# Reading mutations at a nanobody interface with a DUF6894 protein

The starting design is a 126-residue nanobody set against a DUF6894 domain-containing protein from Sphingomonadales. All structures and binding outcomes here are computed predictions, not measurements.

Target sequence: MPHFHFHVSNGTGETRDEEGVDLPDLDAAHARALSGIRSILREELGRGVLDFGGMIRITDPQGRLVREVPFDSAVEVRRSGRPR

Starting nanobody: QVQLVESGGGLVQPGGSLRLSCAASGFPPGRFAEMALGWFRQAPGQGLEAVAAIMAATGSTYYADSVKGRFTISRDNSKNTLYLQMNSLRAEDTAVYYCAALDDSDDGSGILNLYWGQGTLVTVSS

Computed backbone of the complex, before any changes:
């Protein structure tokens, strides 16, 4: 099973995933990154922060970039009733 | 179709009070109660500031330091309405206030939906 690392960067800096996790494929890794972003954004809201400028970088064990998952790709912003 | 509509803004003197309401419609029954809700504001020439939030799962609240002790966030799930009670208002509270709702329900897409109202203007001036 492929091994992936999930490194988080945002306005507070970078958090590295030194241990990583085994997942079946890149689609599973992407889904895990989205779930991680949702948890981060929910926790940030509880602290009065709403920062979509971050991302998770998915790497292989050698540190090669496999995929970047921006926080704003995990969020759909819907504006209701607002004039332009 | 989902809508968030703010009301209750207006002109008030320093030291006065206002209560903002945010009426939510178009969500499936029961969904509003599961959402994290918040109030944000934007003063002229400034960026967006989080004012207060209330988490669905824990009921925990957040308040910006600038409003602690003066503002109270609350929700009424039977009316699908979020409130902000603003007391002891100051000139620096002048802003457009926005209601926001974060729906992290798992719909299979992995995408969070953040709903955002149109805003209501609060002006604090003598």
């Amino acid at each position: 099973m492929p091994h992936f690392h999930f490194h988080v960067s945002n306005g507070t800096g970078e958090t590295r995933d030194e241990e990583g996790v085994d997942l079946p494929d890149l689609d599973a890794a992407h889904a895990r990154a989205l779930s991680g972003i949702r948890s981060i954004l929910r926790e940030e809201l509880g602290r009065g922060v709403l920062d979509f400028g971050g991302m998770i970088r998915i790497t292989d064990p050698q540190g090669r970039l496999v995929r970047e998952v921006p926080f704003d790709s995990a969020v759909e912003v819907r504006r209701s009733g607002r004039p332009r | 179709q989902v809508q968030l509509v703010e009301s209750g803004g207006g002109l008030v003197q320093p030291g006065g009070s206002l209560r903002l309401s945010c009426a939510a419609s178009g969500f499936p029954p029961g969904r509003f109660a599961e959402m994290a809700l918040g109030w944000f504001r934007q003063a002229p020439g400034q960026g967006l500031e989080a004012v207060a939030a209330i988490m669905a799962a824990t009921g925990s609240t957040y308040y910006a330091d600038s409003v602690k002790g003066r503002f109270t966030i609350s929700r009424d799930n039977s009316k699908n309405t979020l409130y902000l009670q603003m007391n002891s208002l100051r000139a620096e509270d002048t802003a457009v206030y926005y209601c926001a709702a974060l729906d992290d329900s798992d719909d299979g897409s992995g995408i969070l939906n953040l709903y955002w109202g149109q805003g209501t203007l609060v002006t604090v001036s003598s």

Numbering is sequential along each chain, with no antibody scheme. Target residues are always labelled as such, and all others are the binder's.

Leu112 and Leu114 in CDR3, with framework Trp116, form backbone hydrogen bonds along the target from Ala74 to Ser80, a stretch that is mostly strand. Phe40 and Leu102 rest against Leu45 in a target helix, and Tyr62 covers target Arg47 and Gly48 at that helix's end. This design is the initial running best.

## Design 1: D104Q

It would seem that D104Q leaves predicted affinity where it was. In CDR3, Asp104 forms a salt bridge with target Arg42, whereas neutral glutamine lies against target Arg38. Leu114 also gains contact with target Val77, so new packing may offset the lost charge pair. Asp104 stays.

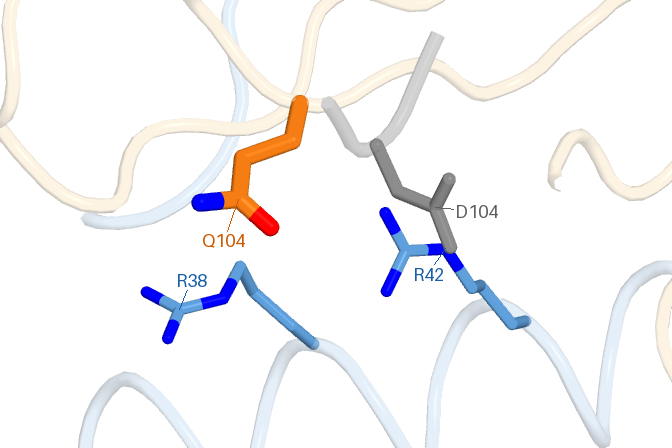
D104Q near target Arg38 and Arg42, with the old side chain gray, the new one orange and target residues blue. Dashes in these pictures mark polar contacts in a single prediction; a bond that most other predictions lack is treated as absent in the text.

## Design 2: L114K

With L114K in place, predicted binding falls. Leu114 nestles against target Leu50 and Phe52, a hydrophobic patch that probably tolerates a charge poorly. The lysine variant cannot be placed reliably, so its contacts are unknown. Leucine stays.

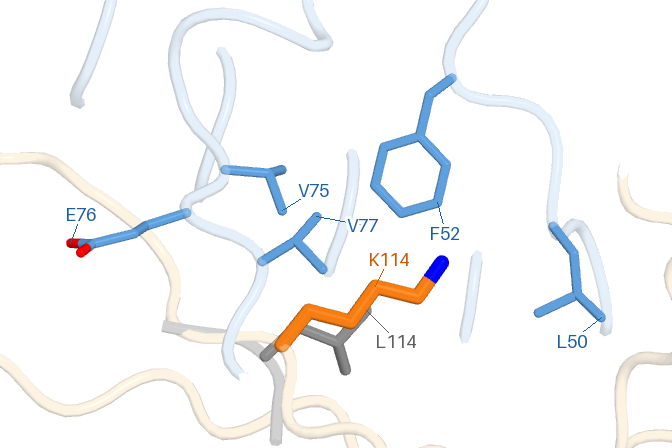
L114K beside target Leu50, Phe52 and Val77.

## Design 3: A36D

What happens to modelled binding with A36D is that it goes up sharply. Ala36 in CDR1 only grazes target Leu45, but aspartate forms a salt bridge with target Arg42. That arginine also gains contacts with Leu102 and the Glu34 backbone, while Asp104 gains a salt bridge to target Arg38. Matching the helix's positive charge probably explains the gain. This becomes the running best.

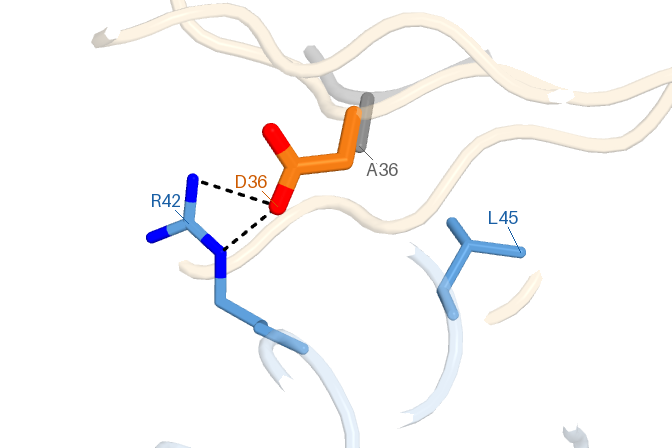
A36D beside target Arg42 and Leu45.

## Design 4: A53L

The A53L variant is assessed here, and its predicted binding is weaker than that of the running best. Either side chain at this CDR2 position touches target Leu45. With leucine, however, Phe40 loses target Leu45, and Glu34 and Leu102 lose contacts with target Arg42, suggesting that extra bulk disturbs the fit. Ala53 stays.

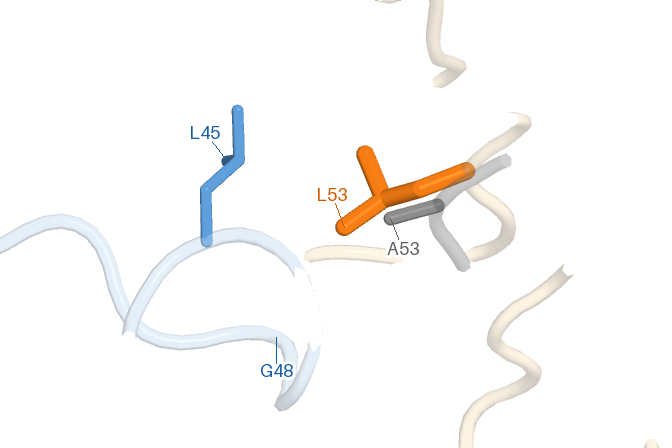
A53L beside target Leu45 and Gly48.

## Design 5: G110P

G110P seems to leave computed affinity unchanged. Proline preserves this CDR3 position's backbone hydrogen bond to target Arg38 and adds packing against target Leu34 and Ser35. The added contacts bring no evident benefit, and glycine remains.

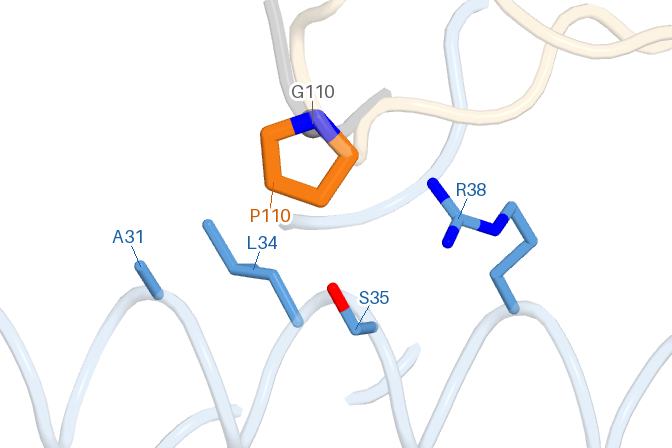
G110P near target Leu34, Ser35 and Arg38.

## Design 6: L37F/Y62R

With L37F/Y62R in place, expected binding falls. Position 37 in CDR1 merely brushes target Leu45 before and after. In CDR2, Arg62 trades tyrosine's contact with target Gly48 for target Gly46 and hydrogen-bonds to the backbone of target Arg47. The salt bridge from Asp104 to target Arg38 also disappears. Neither mutation can be blamed alone, and neither is kept.

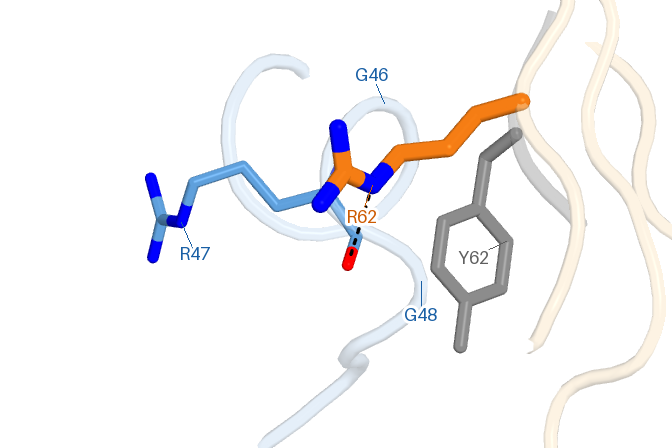
Y62R beside target Gly46, Arg47 and Gly48.

## Design 7: L112Y

Predicted binding with L112Y goes down steeply. Leu112 fits against target Arg38 and Leu41 while its backbone pairs with target Ala74 and Glu76. A larger, more polar tyrosine may not fit between helix and strand, though no dependable pose emerges to confirm this. Leu112 stays.

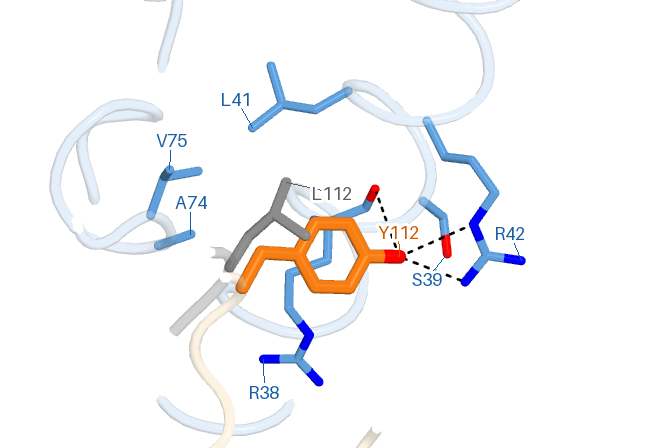
L112Y among target Arg38, Leu41, Ala74 and Val75.

## Design 8: Y62A/D107T

For the Y62A/D107T variant, modelled binding is far weaker than that of the running best, and its placement is uncertain. Alanine removes the ring covering target Arg47 and Gly48, whereas Asp107 in CDR3 has no lasting contact to lose. Position 62 is the likelier cause, although the pair cannot establish that. Both mutations are dropped.

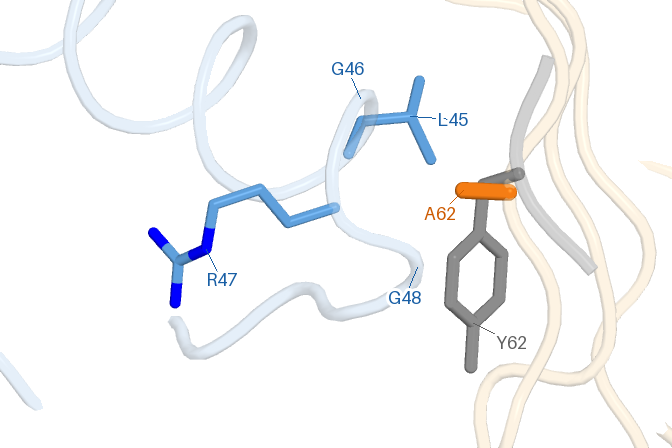
Y62A near target Gly46, Arg47 and Gly48.

## Design 9: D107W/N113Y

It would seem that D107W/N113Y leaves predicted affinity about level. Position 107 still finds no steady partner. In CDR3, Asn113 hydrogen-bonds to target Arg78, and tyrosine instead lies against target Glu76 and Arg78, perhaps an even exchange. Neither mutation carries forward.

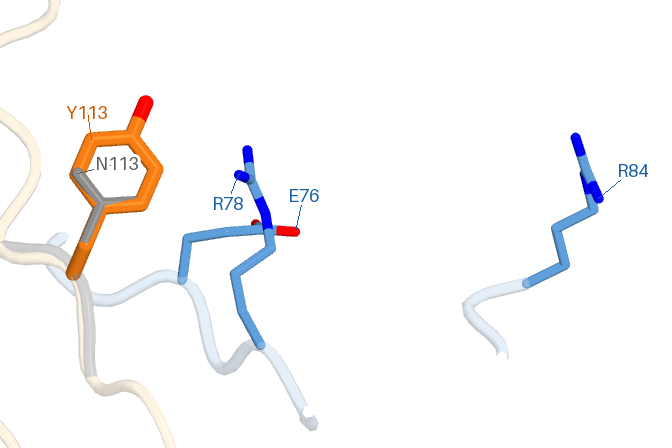
N113Y near target Glu76, Arg78 and Arg84.

## Design 10: N113L

With N113L in place, predicted binding rises. Leucine gives up the hydrogen bond to target Arg78 and rests against target Glu76. Tyrosine reaches that residue too, so the contact alone is no explanation; a smaller, aliphatic side chain may suit the strand's surface better. N113L joins A36D in the running best.

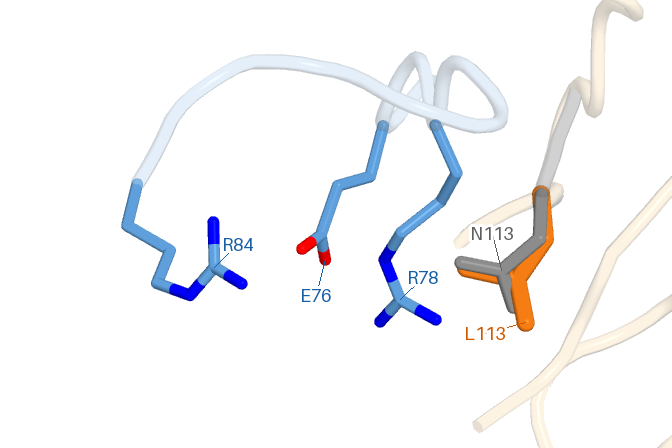
N113L near target Glu76, Arg78 and Arg84.

## Design 11: Y62T

What happens to computed binding with Y62T is that it drops a long way. Threonine touches target Gly46 and hydrogen-bonds to its backbone, but abandons target Arg47 and Gly48. Trp116 also loses target Leu50. A small polar contact seems a poor substitute for the broad ring, and Tyr62 stays.

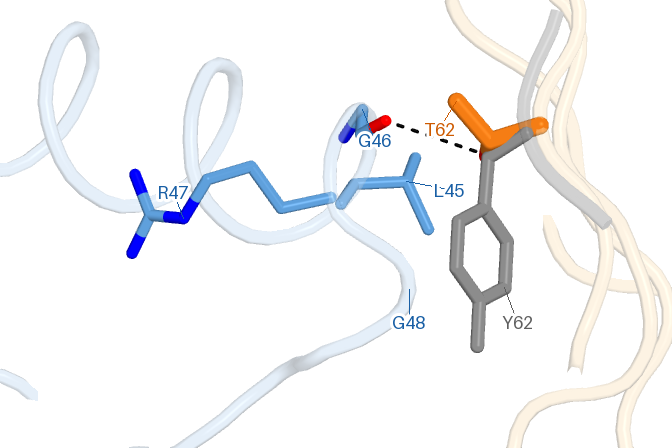
Y62T beside target Gly46, Arg47 and Gly48.

## Design 12: G110V/L112F

The variant assessed here is G110V/L112F, and its predicted binding is much weaker than that of the running best. Val110 loses the backbone hydrogen bond to target Arg38. Phe112 retains the backbone pairing but exchanges contact with target Arg42 for target Val75. Either larger residue could strain the loop, and both are discarded.

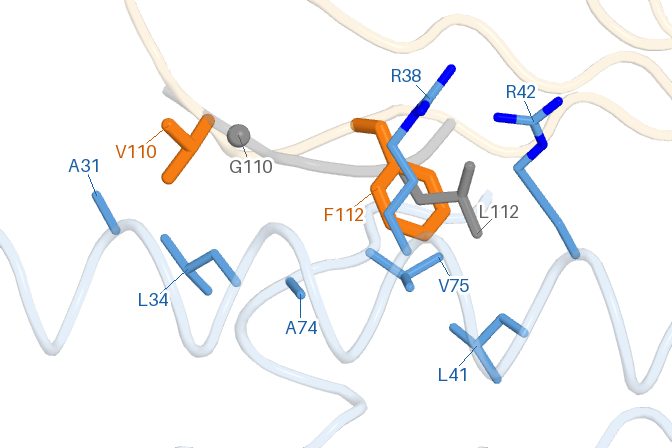
G110V/L112F near target Arg38, Leu41, Arg42 and Val75.

## Design 13: M35A/D103T

M35A/D103T appears to leave modelled affinity higher. Met35 in CDR1 and Asp103 in CDR3 only skim target Arg42; afterwards, Thr103 still does and Ala35 has no stable contact. The benefit may be indirect: the Leu102 backbone gains a hydrogen bond to target Arg42 as Glu34 loses one, and Gln118 bonds to the backbone of target Ser80. Both mutations enter the running best, their separate contributions unknown.

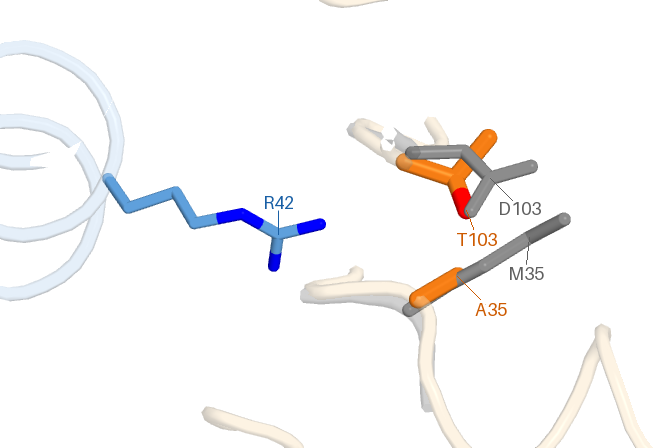
M35A/D103T around target Arg42.

## Design 14: E34R/L113I

With E34R/L113I in place, expected binding stays level. Position 34 in CDR1 hardly reaches target Arg42 with either charge. Isoleucine shifts the packing at 113 from target Glu76 to target Arg78, consistent with either aliphatic residue serving there. The running best is unchanged.

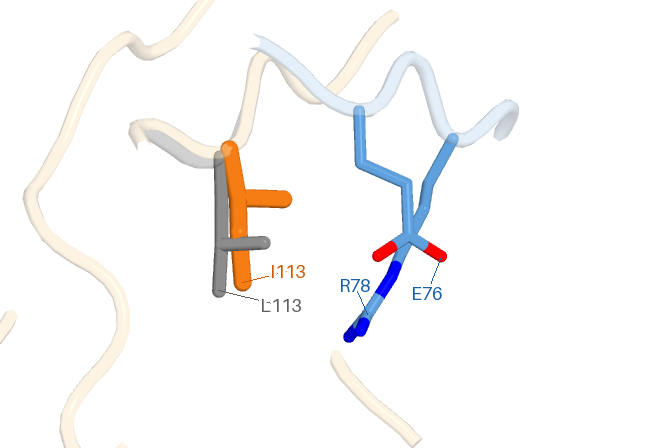
L113I beside target Glu76 and Arg78.

## Design 15: A53L/I111N

Predicted binding with A53L/I111N goes down. Leu53 still touches target Leu45, and Asn111 in CDR3 keeps isoleucine's contact with target Ala74. As with A53L alone, Phe40 loses target Leu45 and Leu102 loses target Arg42, so crowding at 53 could suffice to explain the result. Neither mutation is kept.

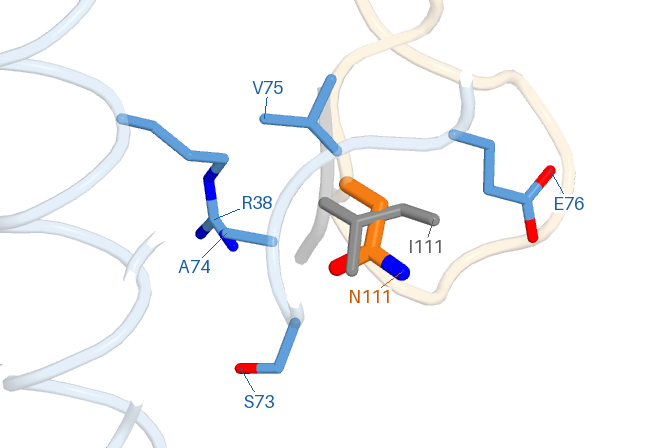
I111N near target Ala74, Val75 and Glu76.

## Design 16: Y62S

For the Y62S variant, computed binding is far weaker than that of the running best. Like threonine, serine hydrogen-bonds to the backbone of target Gly46 while leaving target Arg47 and Gly48 uncovered. This again suggests that the ring's coverage matters, and tyrosine remains.

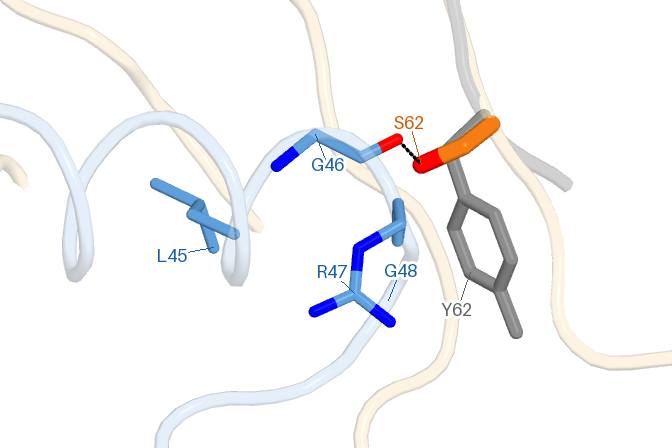
Y62S beside target Gly46, Arg47 and Gly48.

## What this target wants from a binder

The best design overall is design 13, carrying M35A/A36D/D103T/N113L. It is predicted to bind far better than the start, with a confidently modelled interface.

Final nanobody: QVQLVESGGGLVQPGGSLRLSCAASGFPPGRFAEADLGWFRQAPGQGLEAVAAIMAATGSTYYADSVKGRFTISRDNSKNTLYLQMNSLRAEDTAVYYCAALTDSDDGSGILLLYWGQGTLVTVSS

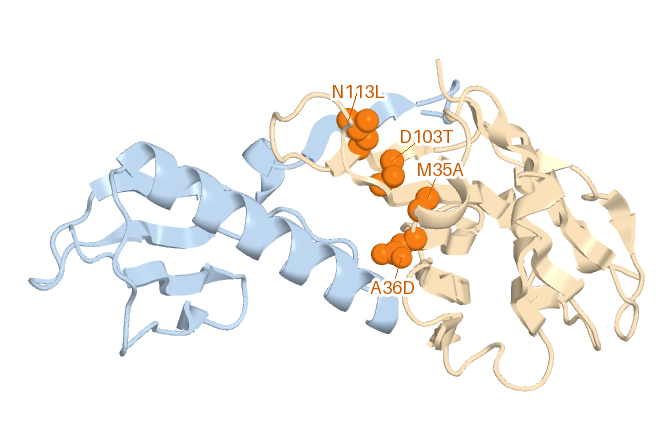
The final complex, with the target pale blue, the binder pale orange and the mutated side chains as orange spheres.

Along the target helix, the predictions favor aspartate at binder position 36 facing target Arg42, a small residue at 53 beside target Leu45, and tyrosine at 62 over target Arg47 and Gly48. Ala35 and Thr103 are favored as a pair.

Along the target strand, they favor backbone pairing through Leu112, Leu114 and Trp116, with the leucines against target Leu41, Leu50 and Phe52, and an aliphatic side chain at 113. They argue against small residues at 62, added bulk at 53, aromatic rings at 112 and a positive charge at 114.